Interviewer: The target is phosphohistidine phosphatase SixA from a Planctomycetota bacterium.

Target sequence: MVEPCLESLYDILFHMKLAFLRHGRSADRHSWTRPDADRPLTQDGILRCKLLLLSYRRCIEGDQILTSPFVRCRQTAELAADGWNLPVREIPQFAPGVANPQQRTAILVELGARAPIIVGHEPDLSQWIQHLSGMRCDLRKGGLALLEGDPCAGGMMVHGLFAPRHVLALGDDSPQAKD

Starting minibinder: IDEQIDAVKELLKVYLASPMGKAVMAKIAANPNKTPEEKAFLALPNETVLDEFIAGLKSEEGSAAFREKYGLSRDSFSQLSRFVFKELGEFAKQ

Structure prediction before any mutation:
């Protein structure tokens, strides 16, 4: 009788590649007089996101984008979708404070997601990363975290955490940027 | 992963018949508010149910059929499967 390699098989059956992307720089909250959900990216935020996304494309193996319905998240998701040619779906439960990490994880599993890219908000994203991996972190606007493993409490490993200022600094030295 | 899932079936049969598996089954059976995945776990000693569970590990079609028949969400099926693999891992250490 063939004895199964349980650890290898578990990884195959439960593996998810999960990326967390915090929305870009947004209009100033203190001067914004409309609902917070409608507060958009700034022009600088859009430009900065475009530059970041060129670099992130090189390290993400995503198959879909799942976003908070808030305008700043939708704008960030659409910028990624345009550059990466990926479908975008709004998930109401990814809005700030609507769901806890367990509920959000269950949504990914229920969708059958294999390599989702999540566009969302702090502190929700950091709390979700901590739930999945045990790692404390802080995502800056436009920041990216890459996780792999079993989408359950403690089941995922953080493989990357990218601060935008570092990503942009590395991109400035690119020979392509001088052309 | 071809025959590896079939090997899981055989190991799971041995586990469910073992003192370890029977103790776990009894503990879950005593819970008055069982989840759907706990109810499905208790049914696994039935060879038809076991075969259907194994088919669920092999393909989305098998998973969907198992979930529909036994009233499970995708998340509940994942929880059942995780529990089974965890128990088999502990059992194999003995």

All structures and binding outcomes here are computed predictions, not measurements.

What happens when the binder takes I5Y, F85Y and L88A together?

Designer: This mutant is expected to hurt binding badly. Originally I5 rests on the target's L9, F85 lies against its L6, L9, Y10 and L13, and L88 grazes its L6. Afterwards no reliable pose emerges, and no single replacement can be blamed.

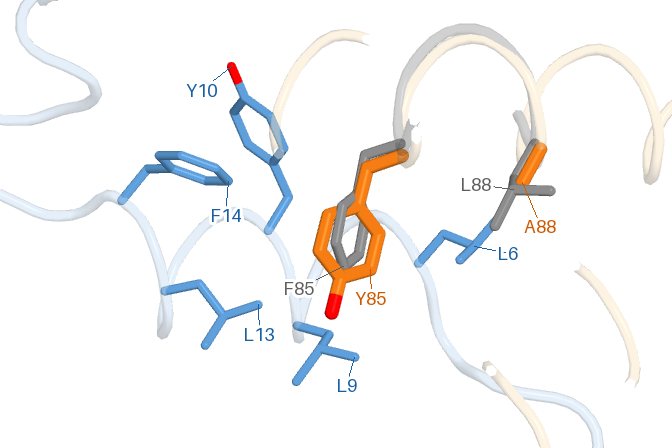
F85Y and L88A, laid onto the earlier pose near target L6, L9, Y10 and L13, with old side chains gray, new ones orange and target residues blue. The close-ups each come from a single predicted structure, whose polar contacts are dashed; only those that persist from model to model count as bonds in the text.

Interviewer: And F85V alone?

Designer: It is expected to hurt greatly, and the binder's placement becomes uncertain. Valine is probably too short to cover the greasy target patch that the ring spans from the binder's sixth helix.

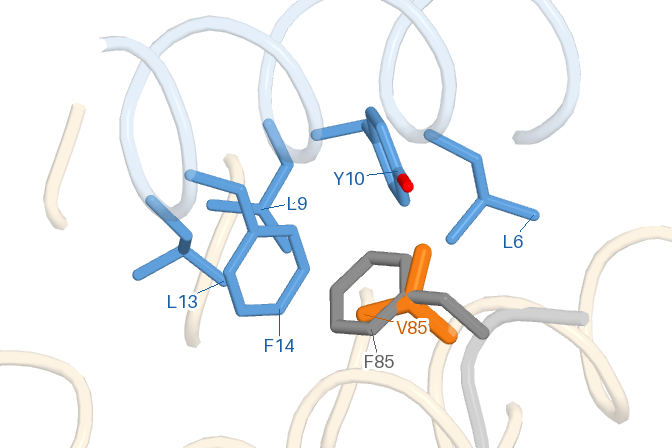
F85V beside target L6, L9, Y10, L13 and F14.

Interviewer: What about I1V, S73M and R82H?

Designer: Together they are expected to hurt severely. Beforehand, I1 touches target L9 and I12, S73 brushes target E110, and R82 meets target Y10, F14 and C152 while forming a salt bridge with D150. The mutant has no dependable pose. Mostly uncharged histidine might forfeit that bridge, but its effect isn't isolated.

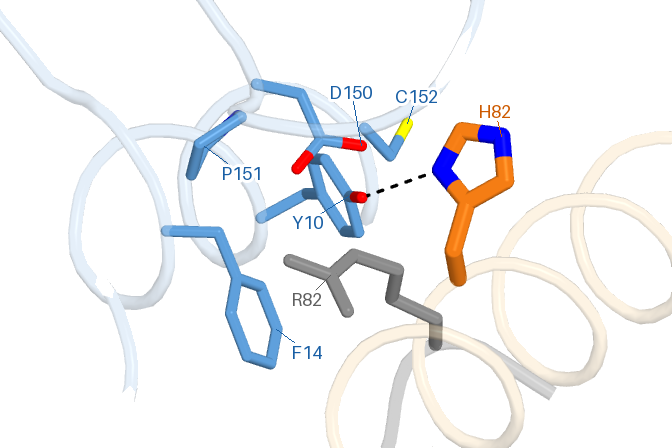
R82H near target Y10, F14, D150 and C152.

Interviewer: How does D75V fare?

Designer: It is expected to help, and becomes the running best. Valine, in the sixth helix, keeps aspartate's contact with target A106 and its backbone hydrogen bond to E110, and adds V109. A nonpolar group plausibly suits those neighbors better than an acid beside a glutamate. Binder I5 and L57 also reach target L13 and F14, respectively, though some first-helix contacts disappear.

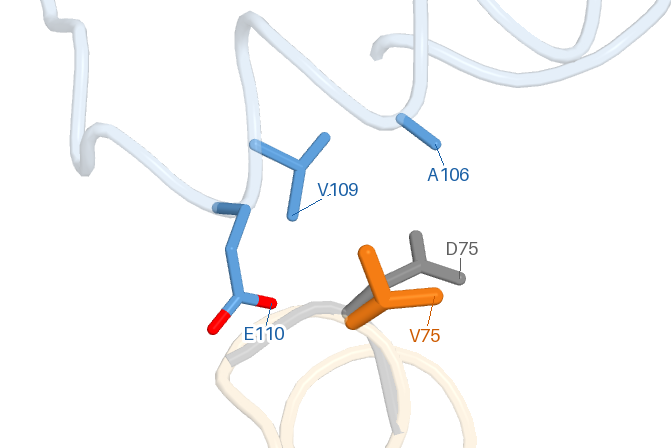
D75V with target A106, V109 and E110.

Interviewer: Suppose that design takes V75S, F85Y and A92G.

Designer: That set is expected to hurt heavily. V75 was against target A106 and V109, F85 against L6, L9 and Y10, and A92 against E3; now no credible pose appears. Added polarity or glycine's loosening of the helix could each contribute. The running best keeps V75.

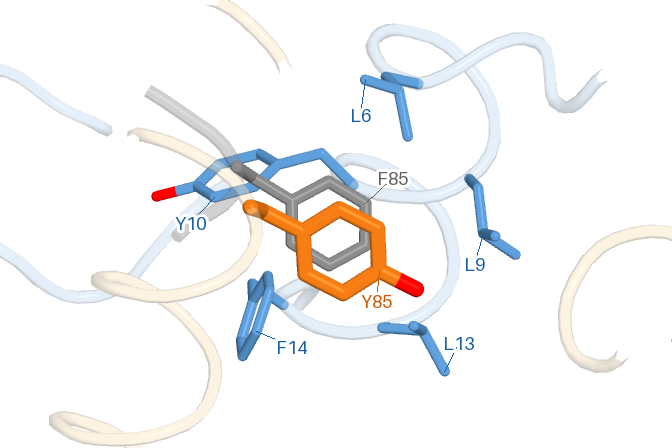
F85Y among target L6, L9, Y10, L13 and F14.

Interviewer: What does S73K do?

Designer: Lysine here is expected to hurt a great deal, leaving no trustworthy pose. The serine, in a binder loop, only skims target E110, so its contacts don't explain the drop.

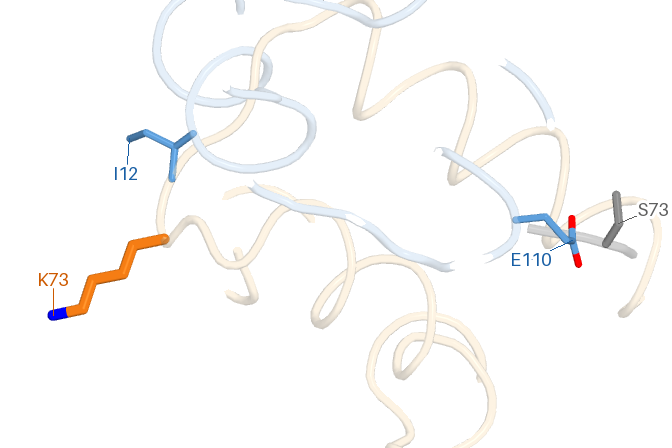
S73K laid onto the earlier pose, with target I12 and E110.

Interviewer: And I1V by itself?

Designer: Little change is expected, and the running best stands. Isoleucine sits against target L9 and I12, whereas the shorter valine just grazes them and L13. Binder A7 regains target P4. The chain's tip seems to tolerate trimming.

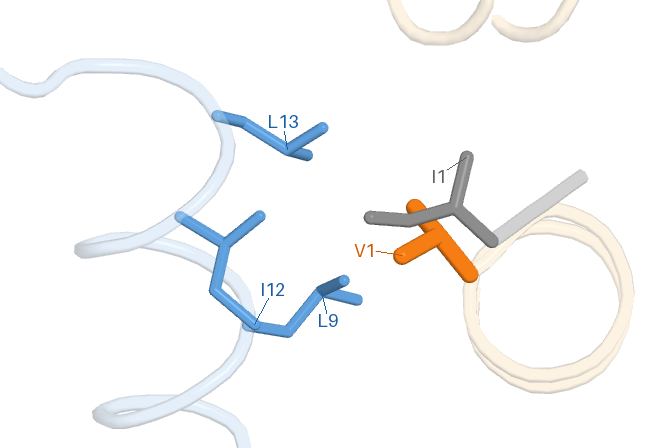
I1V near target L9, I12 and L13.

Interviewer: What about A92N?

Designer: It is expected neither to help nor to hurt, and isn't kept. Alanine, late in the sixth helix, touches target E3; asparagine brushes L6 instead. The binder's first helix recovers contacts with target P4 and C5, without evident benefit.

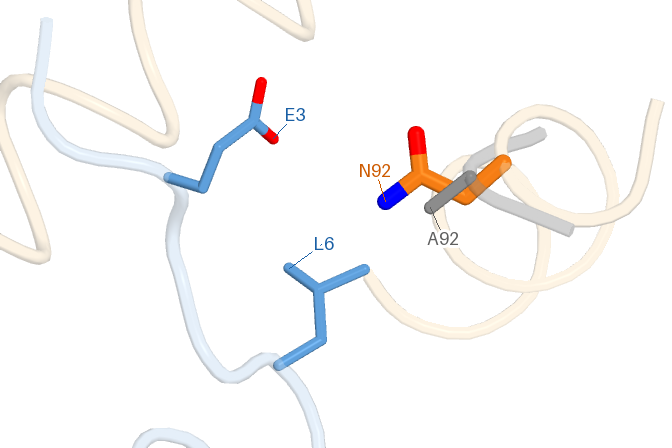
A92N with target E3 and L6.

Interviewer: How about R74L?

Designer: This one is expected to hurt sharply. Arginine, in the sixth helix, lies along target V109, E110 and G112 and hydrogen-bonds to E110's backbone. Leucine retains V109 and E110, and the bond made by its own backbone, but loses G112 and that other bond. Arginine's reach and hydrogen-bond donors probably matter, although binder I5, L11 and L57 lose contacts too.

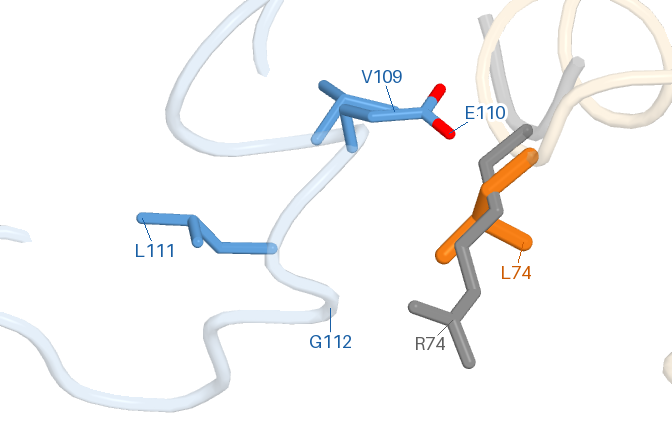
R74L beside target V109, E110 and G112.

Interviewer: And S78R?

Designer: The replacement is expected to help, and joins V75 in the running best. Serine, one helical turn further along, hardly reaches target V109. Arginine lies against F14, V109 and P151, hydrogen-bonds to F14's backbone and forms a salt bridge with D150, apparently filling unused space. Binder S73 also gains a hydrogen bond to target E110.

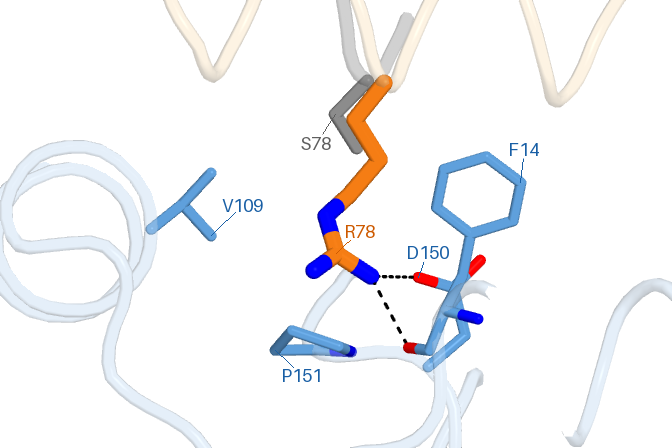
S78R among target F14, V109, D150 and P151.

Interviewer: What comes of F85L?

Designer: Leucine is expected to hurt. It keeps target Y10 and picks up F14, but gives up L6 and L9, while binder Q4, I5 and L57 each lose a contact. Greasiness alone seems insufficient without the ring's breadth.

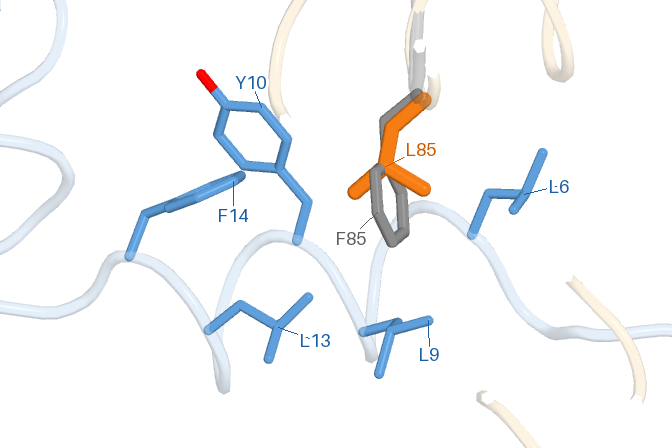
F85L with target L6, L9, Y10 and F14.

Interviewer: And F85R?

Designer: It is expected to hurt drastically, with no convincing pose. Putting a charge where phenylalanine meets target L6, L9 and Y10 would likely cost it favorable contact with water.

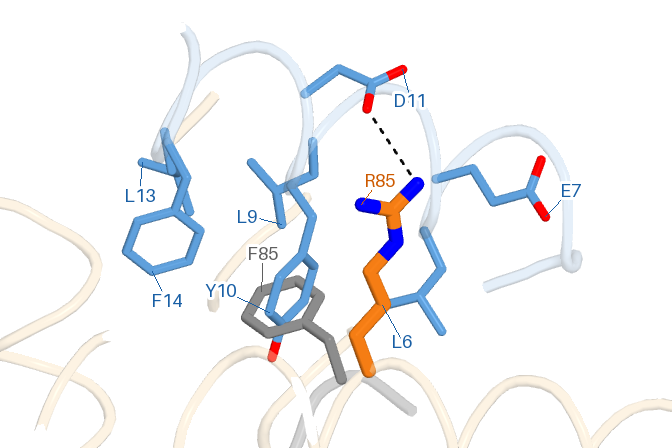
F85R near target L6, L9, Y10, L13 and F14.

Interviewer: What does F85Y do on its own?

Designer: Even this small replacement is expected to hurt badly. Tyrosine keeps target L6, L9 and Y10 and adds F14, while binder L57 loses F14. Those contacts hardly account for so large an effect; perhaps the hydroxyl fits poorly in nonpolar surroundings.

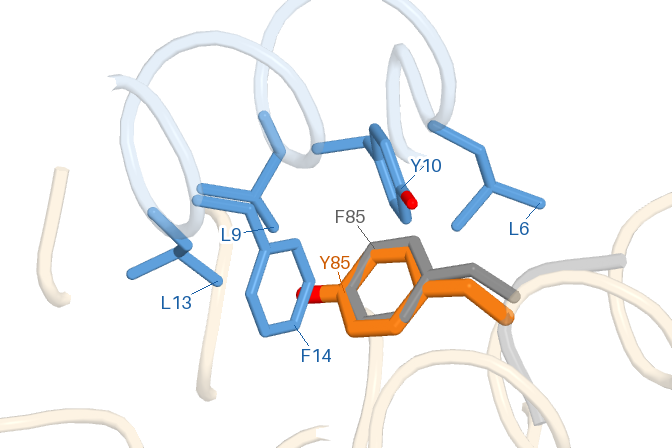
F85Y against target L6, L9, Y10 and F14.

Interviewer: What about I1V, F77L and R78L together?

Designer: The combination is expected to help, and all three enter the running best. V1 still touches target I12, and L77 makes no lasting contact where phenylalanine grazed target F14. L78 holds target F14 and V109 but gives up P151, the hydrogen bond and the salt bridge. Meanwhile binder L57 gains target L13, and F85 gains F14. Closer nonpolar packing may outweigh the lost bonds, but no one replacement can take the credit.

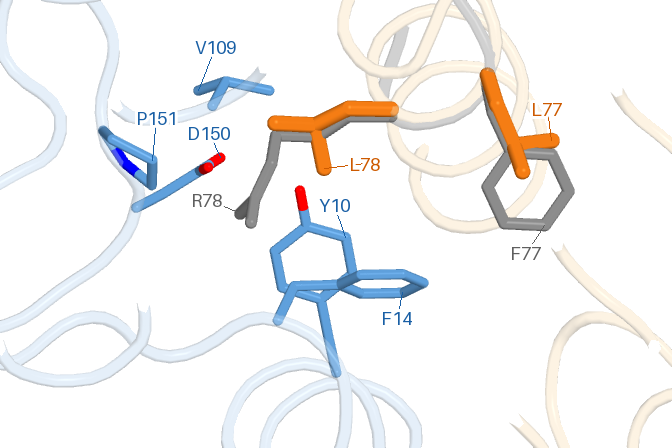
R78L and F77L near target F14, V109, D150 and P151.

Interviewer: How does R82E turn out?

Designer: Reversing this sixth-helix charge is expected to hurt. Glutamate still touches and hydrogen-bonds to target Y10, but loses C152 and puts a negative charge near D150 where arginine made a salt bridge. Repulsion is the likely reason, and binder L88 also slips off target L6.

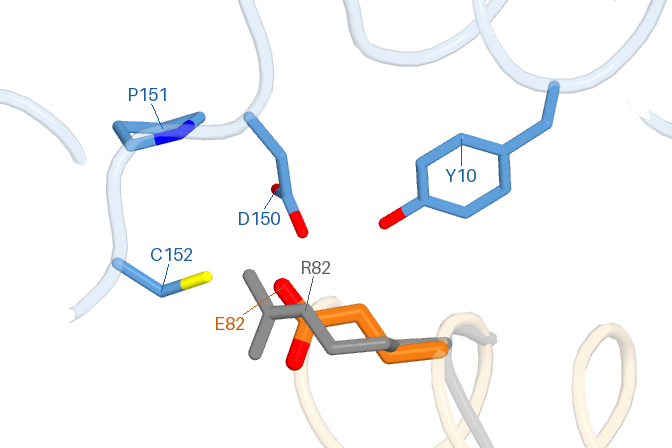
R82E with target Y10, D150 and C152.

Interviewer: And S73K in the present design?

Designer: Again it is expected to hurt severely, with no reliable pose. Serine now hydrogen-bonds to target E110, but lysine also fares badly without that bond to lose. The loop may simply accommodate a long, charged side chain poorly.

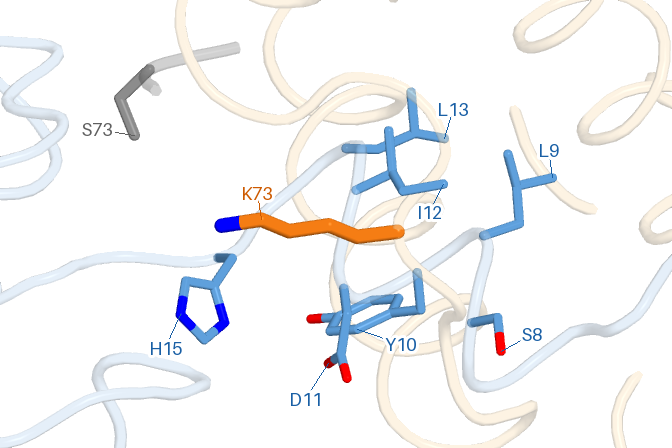
S73K laid onto the earlier pose, near target L9, I12 and L13.

Interviewer: Which design comes out best overall?

Designer: The one carrying I1V, D75V, F77L and R78L. It is predicted to bind far better than the start, with a confidently modelled interface.

Final minibinder: VDEQIDAVKELLKVYLASPMGKAVMAKIAANPNKTPEEKAFLALPNETVLDEFIAGLKSEEGSAAFREKYGLSRVSLLQLSRFVFKELGEFAKQ

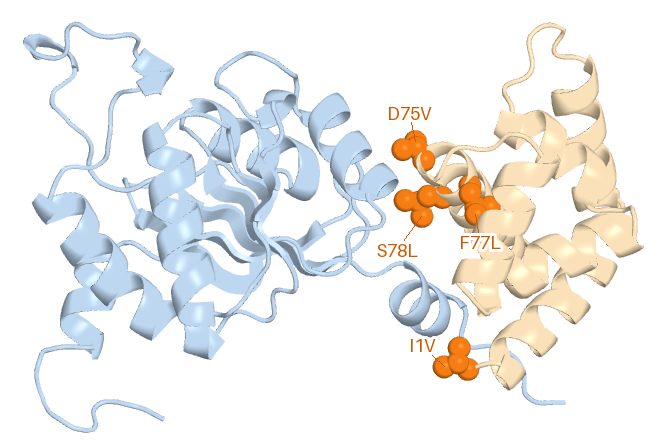
The whole final complex, with the target pale blue, the binder pale orange and side chains that differ from the start as orange spheres.

Interviewer: So what does this target want from a binder?

Designer: The predictions favor nonpolar coverage of the target's helical patch at L6, L9, Y10, L13 and F14. Binder F85 is central, with I5, L57, S81 and L88 around it, and phenylalanine outperforms valine, leucine, arginine and tyrosine there. Toward target A106 and V109, they favor valine over aspartate at binder position 75. At 78 they favor more reach than serine offers: arginine, or leucine alongside V1 and L77, meets target F14 and V109.

Around that core, they favor R74 bonding to the backbone of target E110, R82 pairing with target D150, and a small serine at 73. Binder positions 1 and 92 look more forgiving. The things to avoid are shrinking F85 or making it polar, leucine at 74, lysine at 73, and a negative charge at 82 facing the target's D150.